# Nanobody mutations against a glutathione-dependent formaldehyde-activating enzyme

The target was the glutathione-dependent formaldehyde-activating enzyme of *Vibrio ruber*.

Target sequence: MSHFQGSCLCHSVRYELVGELQKFFLCHCQRCRKETGSAHAANLFIKPTTFDWRSGADLVKTYHHPDSRYVKSFCQNCGSAVPSVIDHTMIVLPAGSLDSDLPLTPDANIFTDSQANWSKHSGSLPSFAQLPE

Starting nanobody, numbered sequentially along the chain: QVKLEESGGGLVQAGGSLRLSCAASGSTLFIFTIGWFRQAPGKEREFVADIYWKDGSTYYADSVKGRFTIYRDNYKNTVYLQMNSLKPEDTAVYYCNAEVFADYEYYWGQGTQVTVSS

Folding the sequences together gives this model.
């Protein structure tokens, strides 16, 4: 049983979730790439005990993708992702929205057959602590 | 991929009982829930019950609570729906459904007919 707290970019939406982390995946499928505008989504799949919007519930907008269980919830003020309720038994939490300093490690990269060609070998890129000089 | 196969449907008198079975095969490691939906003629498919794969937690639609029991066999990839005190309004095709972590497609069985006569 873990305690998750987080917020959107503008901090108007804040949430609190108590639950059991089931999986932490980096998902490279096309749906996740389009939804994030990035190489992959980083999602925690959590069986909830309690979930509360601590502020800004009226700013949360939810997109339901047709003919699927896929949903995306986001702050309509700043556009950043916040937790989505898939059904009564699962919450999908975007890891980047966390304010809690939890010792989390992804379980796997999944759907890498659909990964973007430009994101392959990203582990071999030069690394800079800040902007490159 | 997950494949689901239902069995156990049939004709029963009101007040009677049936047990439905759903056997899961294929890539079952990432199954999150297995559950049941039903669809009566001319109506939309509606939720009946589901069970959390890992710990056995259950959830029921209000219309079946107290009459239906969902449970799993720990030694088989099989989920059962025990349906007691059946009513004519329970008549429908019952579909097994699986939810898989990070795979947002619907996984359905072929359906099994349950008919409750008055």
């Amino acid at each position: 049983m873990s305690h998750f707290q987080g917020s959107c970019l503008c901090h108007s939406v804040r949430y609190e979730l108590v639950g059991e982390l089931q999986k932490f995946f980096l998902c490279h499928c096309q749906r996740c790439r389009k939804e994030t505008g990035s190489a992959h989504a980083a999602n925690l799949f959590i069986k909830p005990t309690t979930f509360d919007w601590r502020s800004g519930a009226d700013l949360v907008k939810t997109y339901h993708h047709p003919d699927s269980r896929y949903v995306k919830s986001f702050c309509q003020n700043c556009g950043s992702a916040v937790p989505s309720v898939i059904d009564h038994t699962m919450i999908v939490l975007p890891a980047g929205s966390l304010d809690s300093d939890l010792p989390l490690t992804p379980d796997a990269n999944i759907f890498t057959d659909s990964q973007a060609n430009w994101s392959k070998h990203s582990g071999s890129l030069p690394s800079f602590a800040q902007l490159p000089e | 991929q997950v494949k689901l196969e239902e069995s156990g449907g049939g004709l029963v008198q009101a007040g009677g009982s049936l047990r439905l079975s759903c056997a899961a095969s294929g890539s079952t490691l990432f199954i999150f829930t297995i559950g049941w939906f039903r669809q009566a003629p001319g109506k939309e498919r509606e939720f009946v019950a589901d069970i959390y794969w890992k710990d056995g937690s259950t959830y029921y639609a209000d219309s079946v609570k107290g009459r239906f029991t969902i449970y799993r066999d720990n030694y088989k990839n099989t989920v059962y729906l025990q349906m007691n005190s059946l009513k004519p309004e329970d008549t429908a095709v019952y579909y097994c459904n699986a939810e898989v972590f990070a795979d947002y497609e619907y996984y359905w069985g072929q359906g099994t007919q349950v008919t409750v006569s008055s």

All structures and binding outcomes here were predicted by computer, and none was measured.

## The middle of CDR3

A102G left the binder's predicted hold on the target about as it was. In the starting design, which remained the incumbent (the best so far), CDR3 residue A102 rested against the target's F25 and F45. Glycine only grazed these and nearby I110 and F111, so the methyl group seemed dispensable.

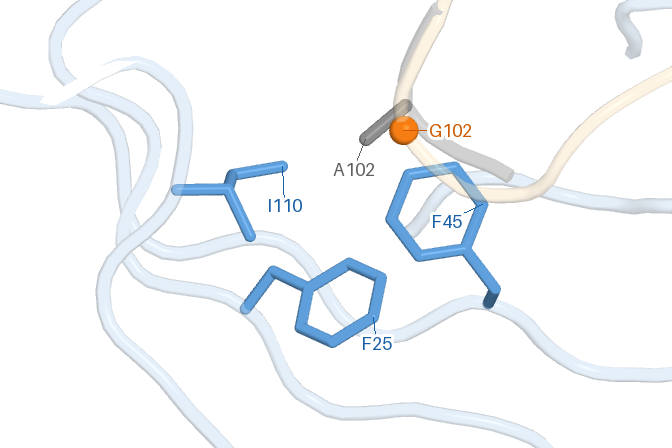
A102G beside target F25, F45 and I110, with the old side chain gray, the new one orange and target residues blue. Throughout, dashed lines are the polar contacts of just the one model drawn; the text goes by what most predictions agree on, which may be fewer bonds.

The F101Y mutant seemed, in the prediction, to bind about as strongly as the incumbent. F101 lay against the target's Q22, K23, F45 and M90. Tyrosine kept most of this, traded M90 for F25 and hydrogen-bonded to Q22. Either aromatic ring apparently suited the site, and F101 stayed.

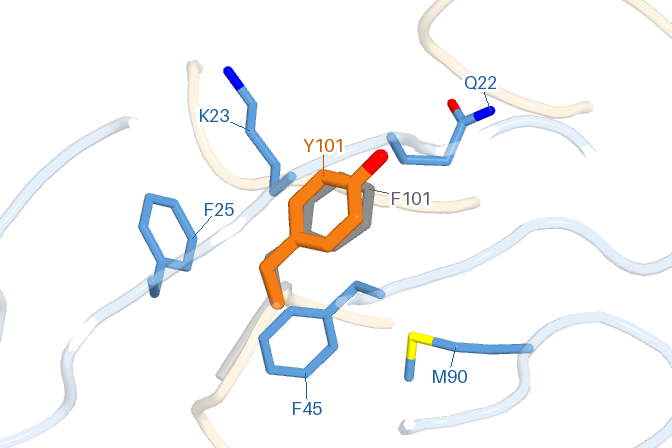
F101Y with target Q22, K23, F25, F45 and M90.

For E105D, predicted binding moved neither up nor down appreciably. E105 had formed a salt bridge with R31, on a target helix, whereas the shorter aspartate only brushed target R69. A new salt bridge between binder K54 and target E20 may have compensated, or the original may have mattered little. E105 was retained.

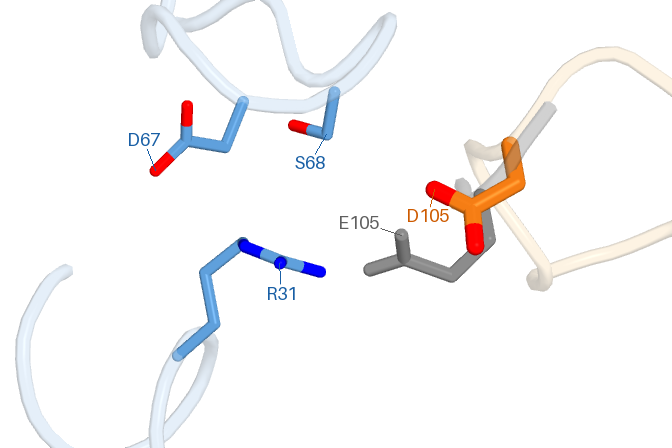
E105D with target R31, D67 and S68.

## CDR3 and the target's D67–Y70 loop

Y106R appeared to impair modelled binding. Y106 had covered the target's D67, S68 and R69 and hydrogen-bonded to the S68 backbone. Arginine kept only the R69 contact, suggesting that a flexible, positive side chain was a poor substitute for a ring beside another arginine.

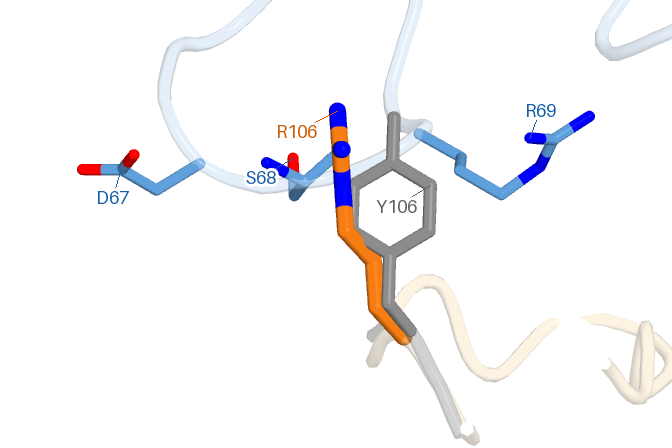
Y106R with target D67, S68 and R69.

With Y106G, binding was expected to decrease relative to the incumbent. Glycine had no lasting contact with the target loop, and binder F32 also lost touch with target T89. Since removing the side chain was costly too, arginine's charge was probably not the whole explanation for the previous result.

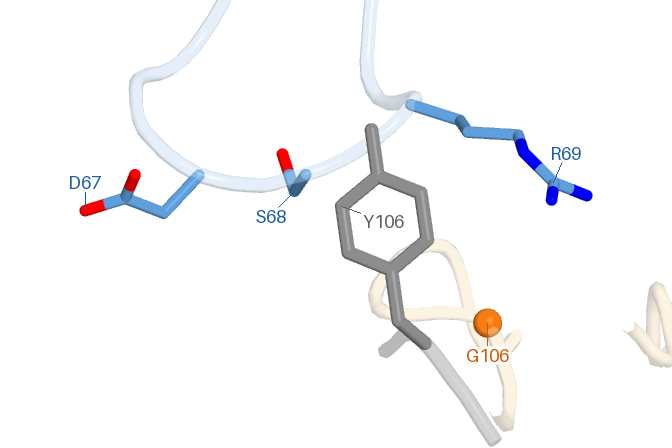
Y106G with target D67, S68 and R69.

## CDR3 near the target's phenylalanines

With D103Y introduced, predicted affinity fell sharply. D103 had made no persistent contact with the target, and the mutant could not be placed reliably, so contacts did not explain the loss. The aspartate may have helped shape CDR3, as residues that touch no partner sometimes do.

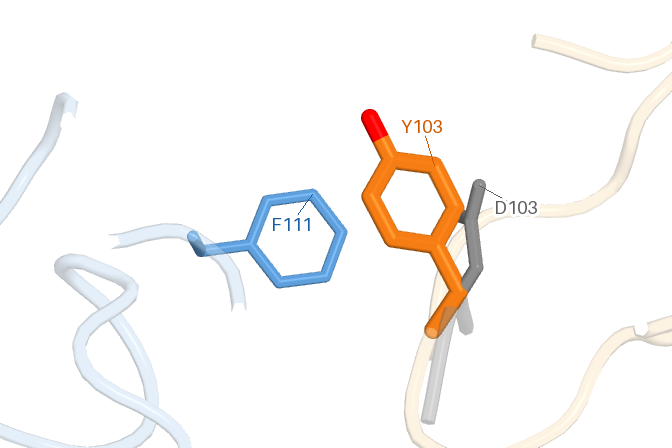
D103Y with target F111.

A102T left the predicted hold far looser than the incumbent's. Alanine had fitted against target F25 and F45, but threonine gave no trustworthy arrangement of the complex. Given that glycine was tolerated, the likely reading was a tight space with no room for a branched, polar side chain.

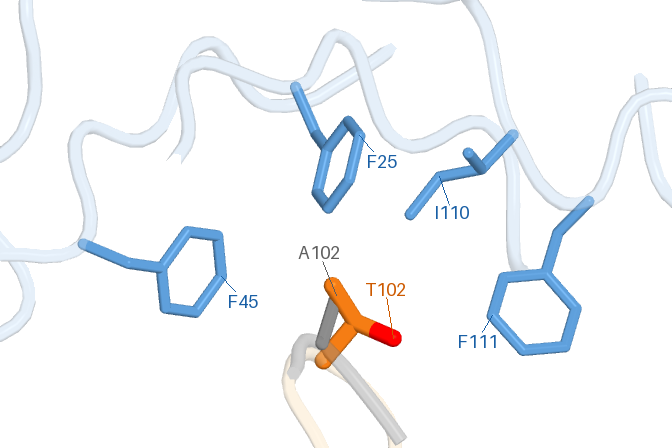
A102T with target F25, F45, I110 and F111.

## Around the target's R69

The Y106W mutant was predicted to bind more strongly than the incumbent, and replaced it. Tryptophan gave up tyrosine's contact with target D67 but still lay against S68 and R69 and hydrogen-bonded to the S68 backbone. No new partner explained the gain, though the broader ring may have covered the arginine better.

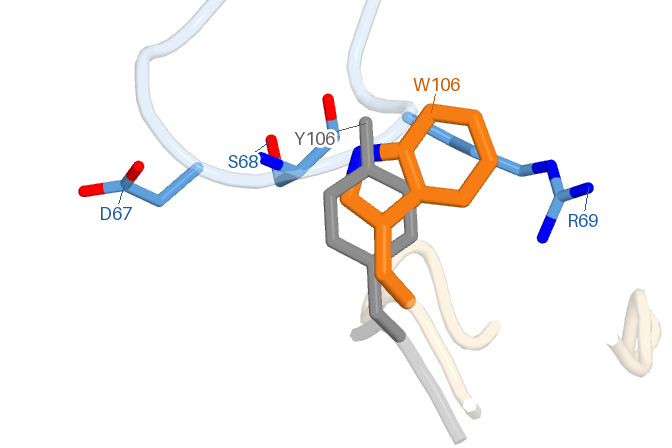
Y106W with target D67, S68 and R69.

For W106D, the direction of predicted binding was steeply downward. Aspartate touched target R69 and formed a salt bridge with it, but lost tryptophan's packing and hydrogen bond at S68. Charged groups pay a price for shedding water, and this pairing apparently could not replace an aromatic surface.

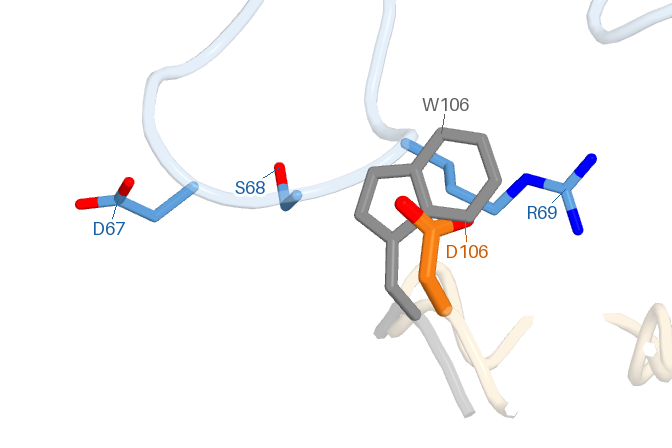
W106D with target D67, S68 and R69.

E99M appeared to have little effect on computed binding. In the incumbent, CDR3 residue E99 touched target R69 and M90, with a salt bridge to R69 and a hydrogen bond to T89. Methionine lost both polar links but added contacts with I86 and D87, while binder T33 slipped off T89. Extra packing plausibly balanced the losses, and E99 stayed.

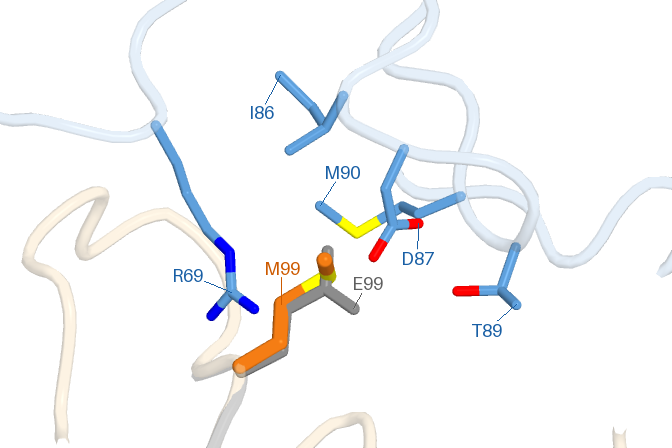
E99M with target R69, I86, D87, T89 and M90.

With Y104R, binding was expected to decrease greatly. Y104 had nestled against target F45, R69 and Y70, its backbone hydrogen-bonded to that of R69. The mutant had no dependable bound structure to inspect. Losing the ring, bringing a positive charge near R69, or both could have been responsible.

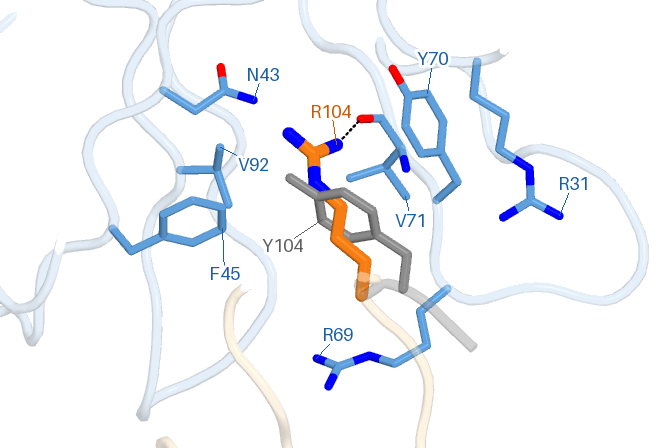
Y104R with target R31, N43, F45, R69, Y70, V71 and V92.

With N97H introduced, modelled affinity fell. N97, at the base of CDR3, had hydrogen-bonded to target R69, whereas histidine made no stable contact. Binder E99 also lost its hydrogen bond to target T89. Although histidine can accept hydrogen bonds, its ring apparently could not reproduce the geometry of the small amide.

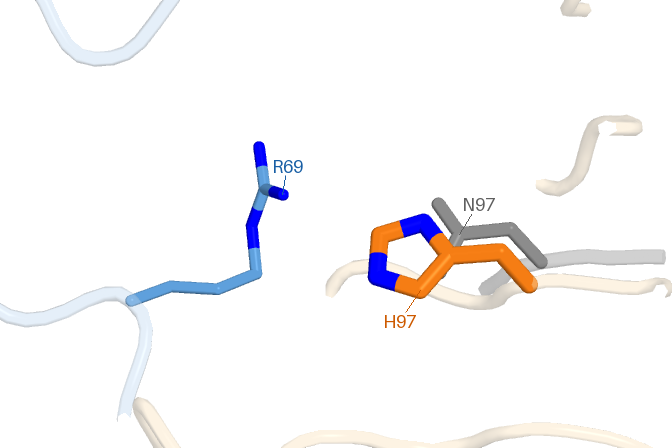
N97H with target R69.

## The target's K47, T89 and S68

Y52E loosened the predicted hold relative to the incumbent. In CDR2, Y52 had leaned on target K47 and T89 and hydrogen-bonded to the T89 backbone. Glutamate made a salt bridge with K47 and a hydrogen bond to T89, and binder D103 gained a backbone hydrogen bond to target R69. However, the ring's packing disappeared, along with binder T33's contact with T89 and binder S57's hydrogen bond to K47. Those losses seemed to outweigh the new polar links.

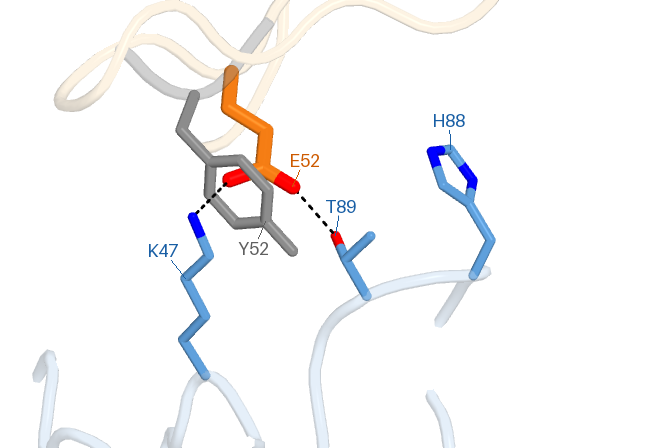
Y52E with target K47, H88 and T89.

The W106E mutant seemed to bind less strongly than the incumbent in the prediction. Glutamate only skimmed target S68 and R69, losing tryptophan's close fit and its hydrogen bond. The contacts did not show why it suffered less than aspartate, but every nonaromatic residue tried here had fallen short.

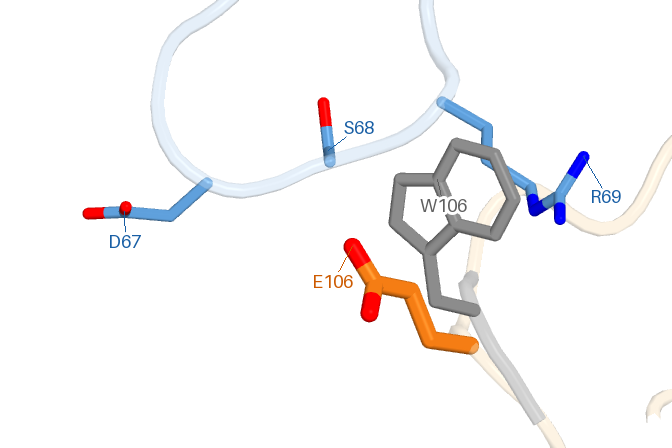
W106E with target D67, S68 and R69.

For F32N, predicted binding moved upward, and the mutant became the incumbent, carrying W106 with it. In CDR1, F32 had touched target Q22, K47, T89 and M90. Asparagine exchanged all this for a hydrogen bond to the T89 backbone, and binder E99 lost its salt bridge with target R69. A well-placed amide may have suited this partly polar patch better than a bulky ring, even with fewer contacts.

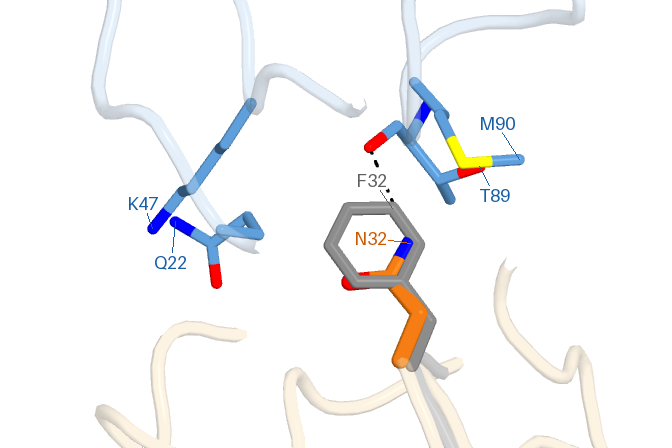
F32N with target Q22, K47, T89 and M90.

## The first half of CDR3

N97G appeared to impair predicted binding. Glycine lost asparagine's hydrogen bond to target R69. Binder E99 regained its salt bridge with R69 but left target M90, binder A98 lost a backbone hydrogen bond to R69, and W106 came away from target S68. Together with the histidine result, this suggested that N97 helped organize the contacts around R69.

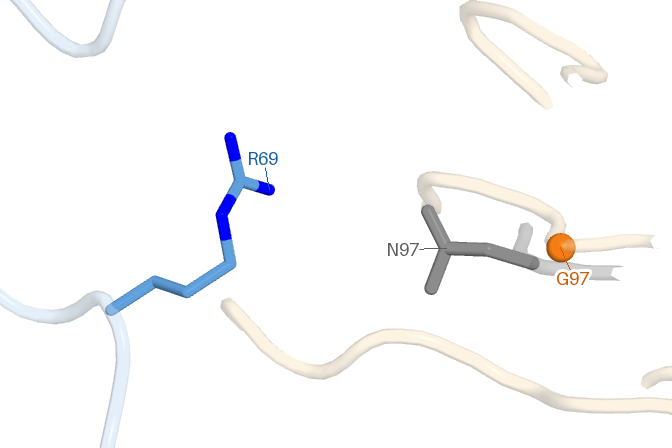
N97G with target R69.

With V100F, binding was expected to increase, and this mutant became the incumbent. V100 had no sustained contact with the target, and phenylalanine only brushed target M90. Binder E99 recovered its salt bridge with target R69, while A98 lost its backbone hydrogen bond there. Direct contact hardly explained the gain, so the ring may have acted by settling the shape of CDR3.

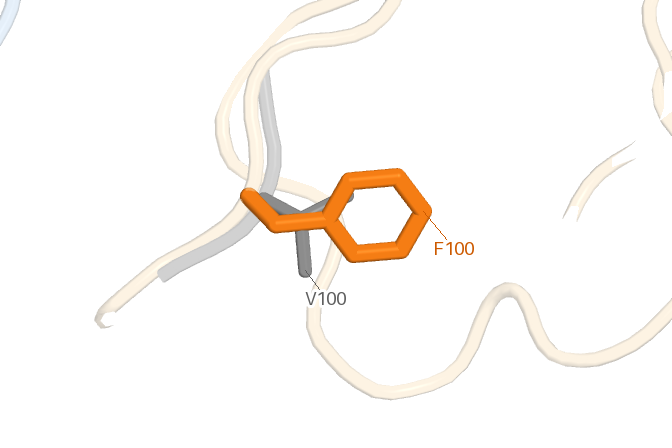
V100F, with no target residue close enough to be drawn.

With F101R introduced, predicted affinity fell steeply. F101 had sat against target Q22, K23, F45 and M90, and the mutant could not be positioned with confidence. Since tyrosine was tolerated, the site probably needed a ring, and a positive charge near K23 may have added to the cost.

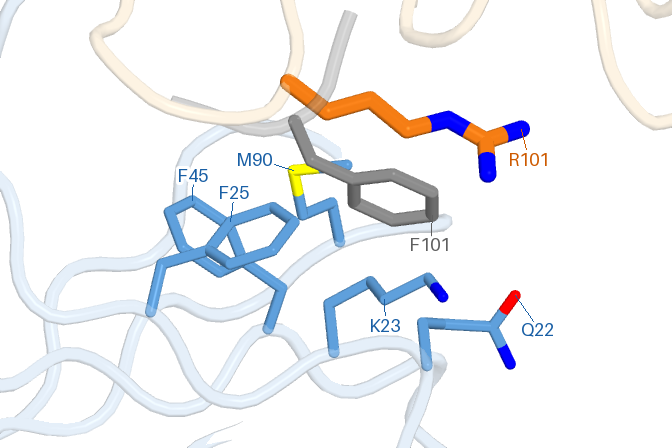
F101R with target Q22, K23, F25, F45 and M90.

## The whole interface

The best design carried F32N+V100F+Y106W. It was predicted to bind far better than the starting nanobody, although its modelled interface was only moderately confident.

Final sequence: QVKLEESGGGLVQAGGSLRLSCAASGSTLFINTIGWFRQAPGKEREFVADIYWKDGSTYYADSVKGRFTIYRDNYKNTVYLQMNSLKPEDTAVYYCNAEFFADYEWYWGQGTQVTVSS

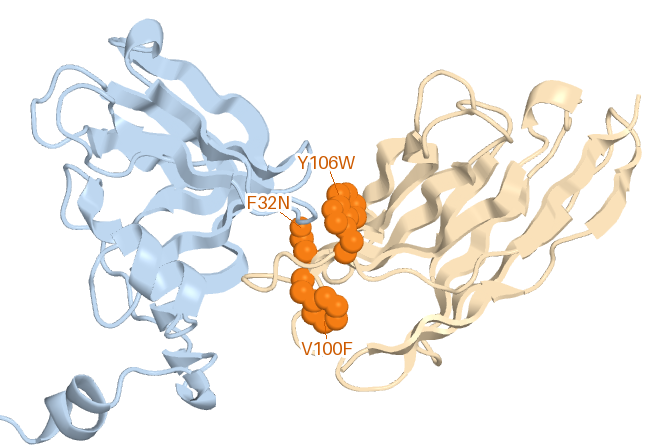
The final complex, with the target pale blue, the binder pale orange and side chains that differ from the start as orange spheres.

Around the target's S68–Y70 loop, the predictions favored aromatic cover and a well-placed hydrogen bond: tryptophan at binder position 106, tyrosine at 104 and asparagine at 97. Against the strand surface bearing target F25 and F45, they favored an aromatic ring at binder position 101 beside alanine or glycine at 102. Phenylalanine was preferred to valine at 100, perhaps for loop shape.

Near target K47 and T89, the predictions favored tyrosine at binder position 52 and asparagine at 32. Binder F47, D50 and Y59 met target H88, and binder D55 and S57 engaged K47, but their importance went untested. Binder positions 99 and 105 each tolerated a mutation that removed a salt bridge.

The predictions argued against threonine at binder position 102, tyrosine in place of D103, and histidine or glycine at 97. Most consistently, they argued against trading the rings at 52, 101, 104 or 106 for charged side chains, even where a new salt bridge formed.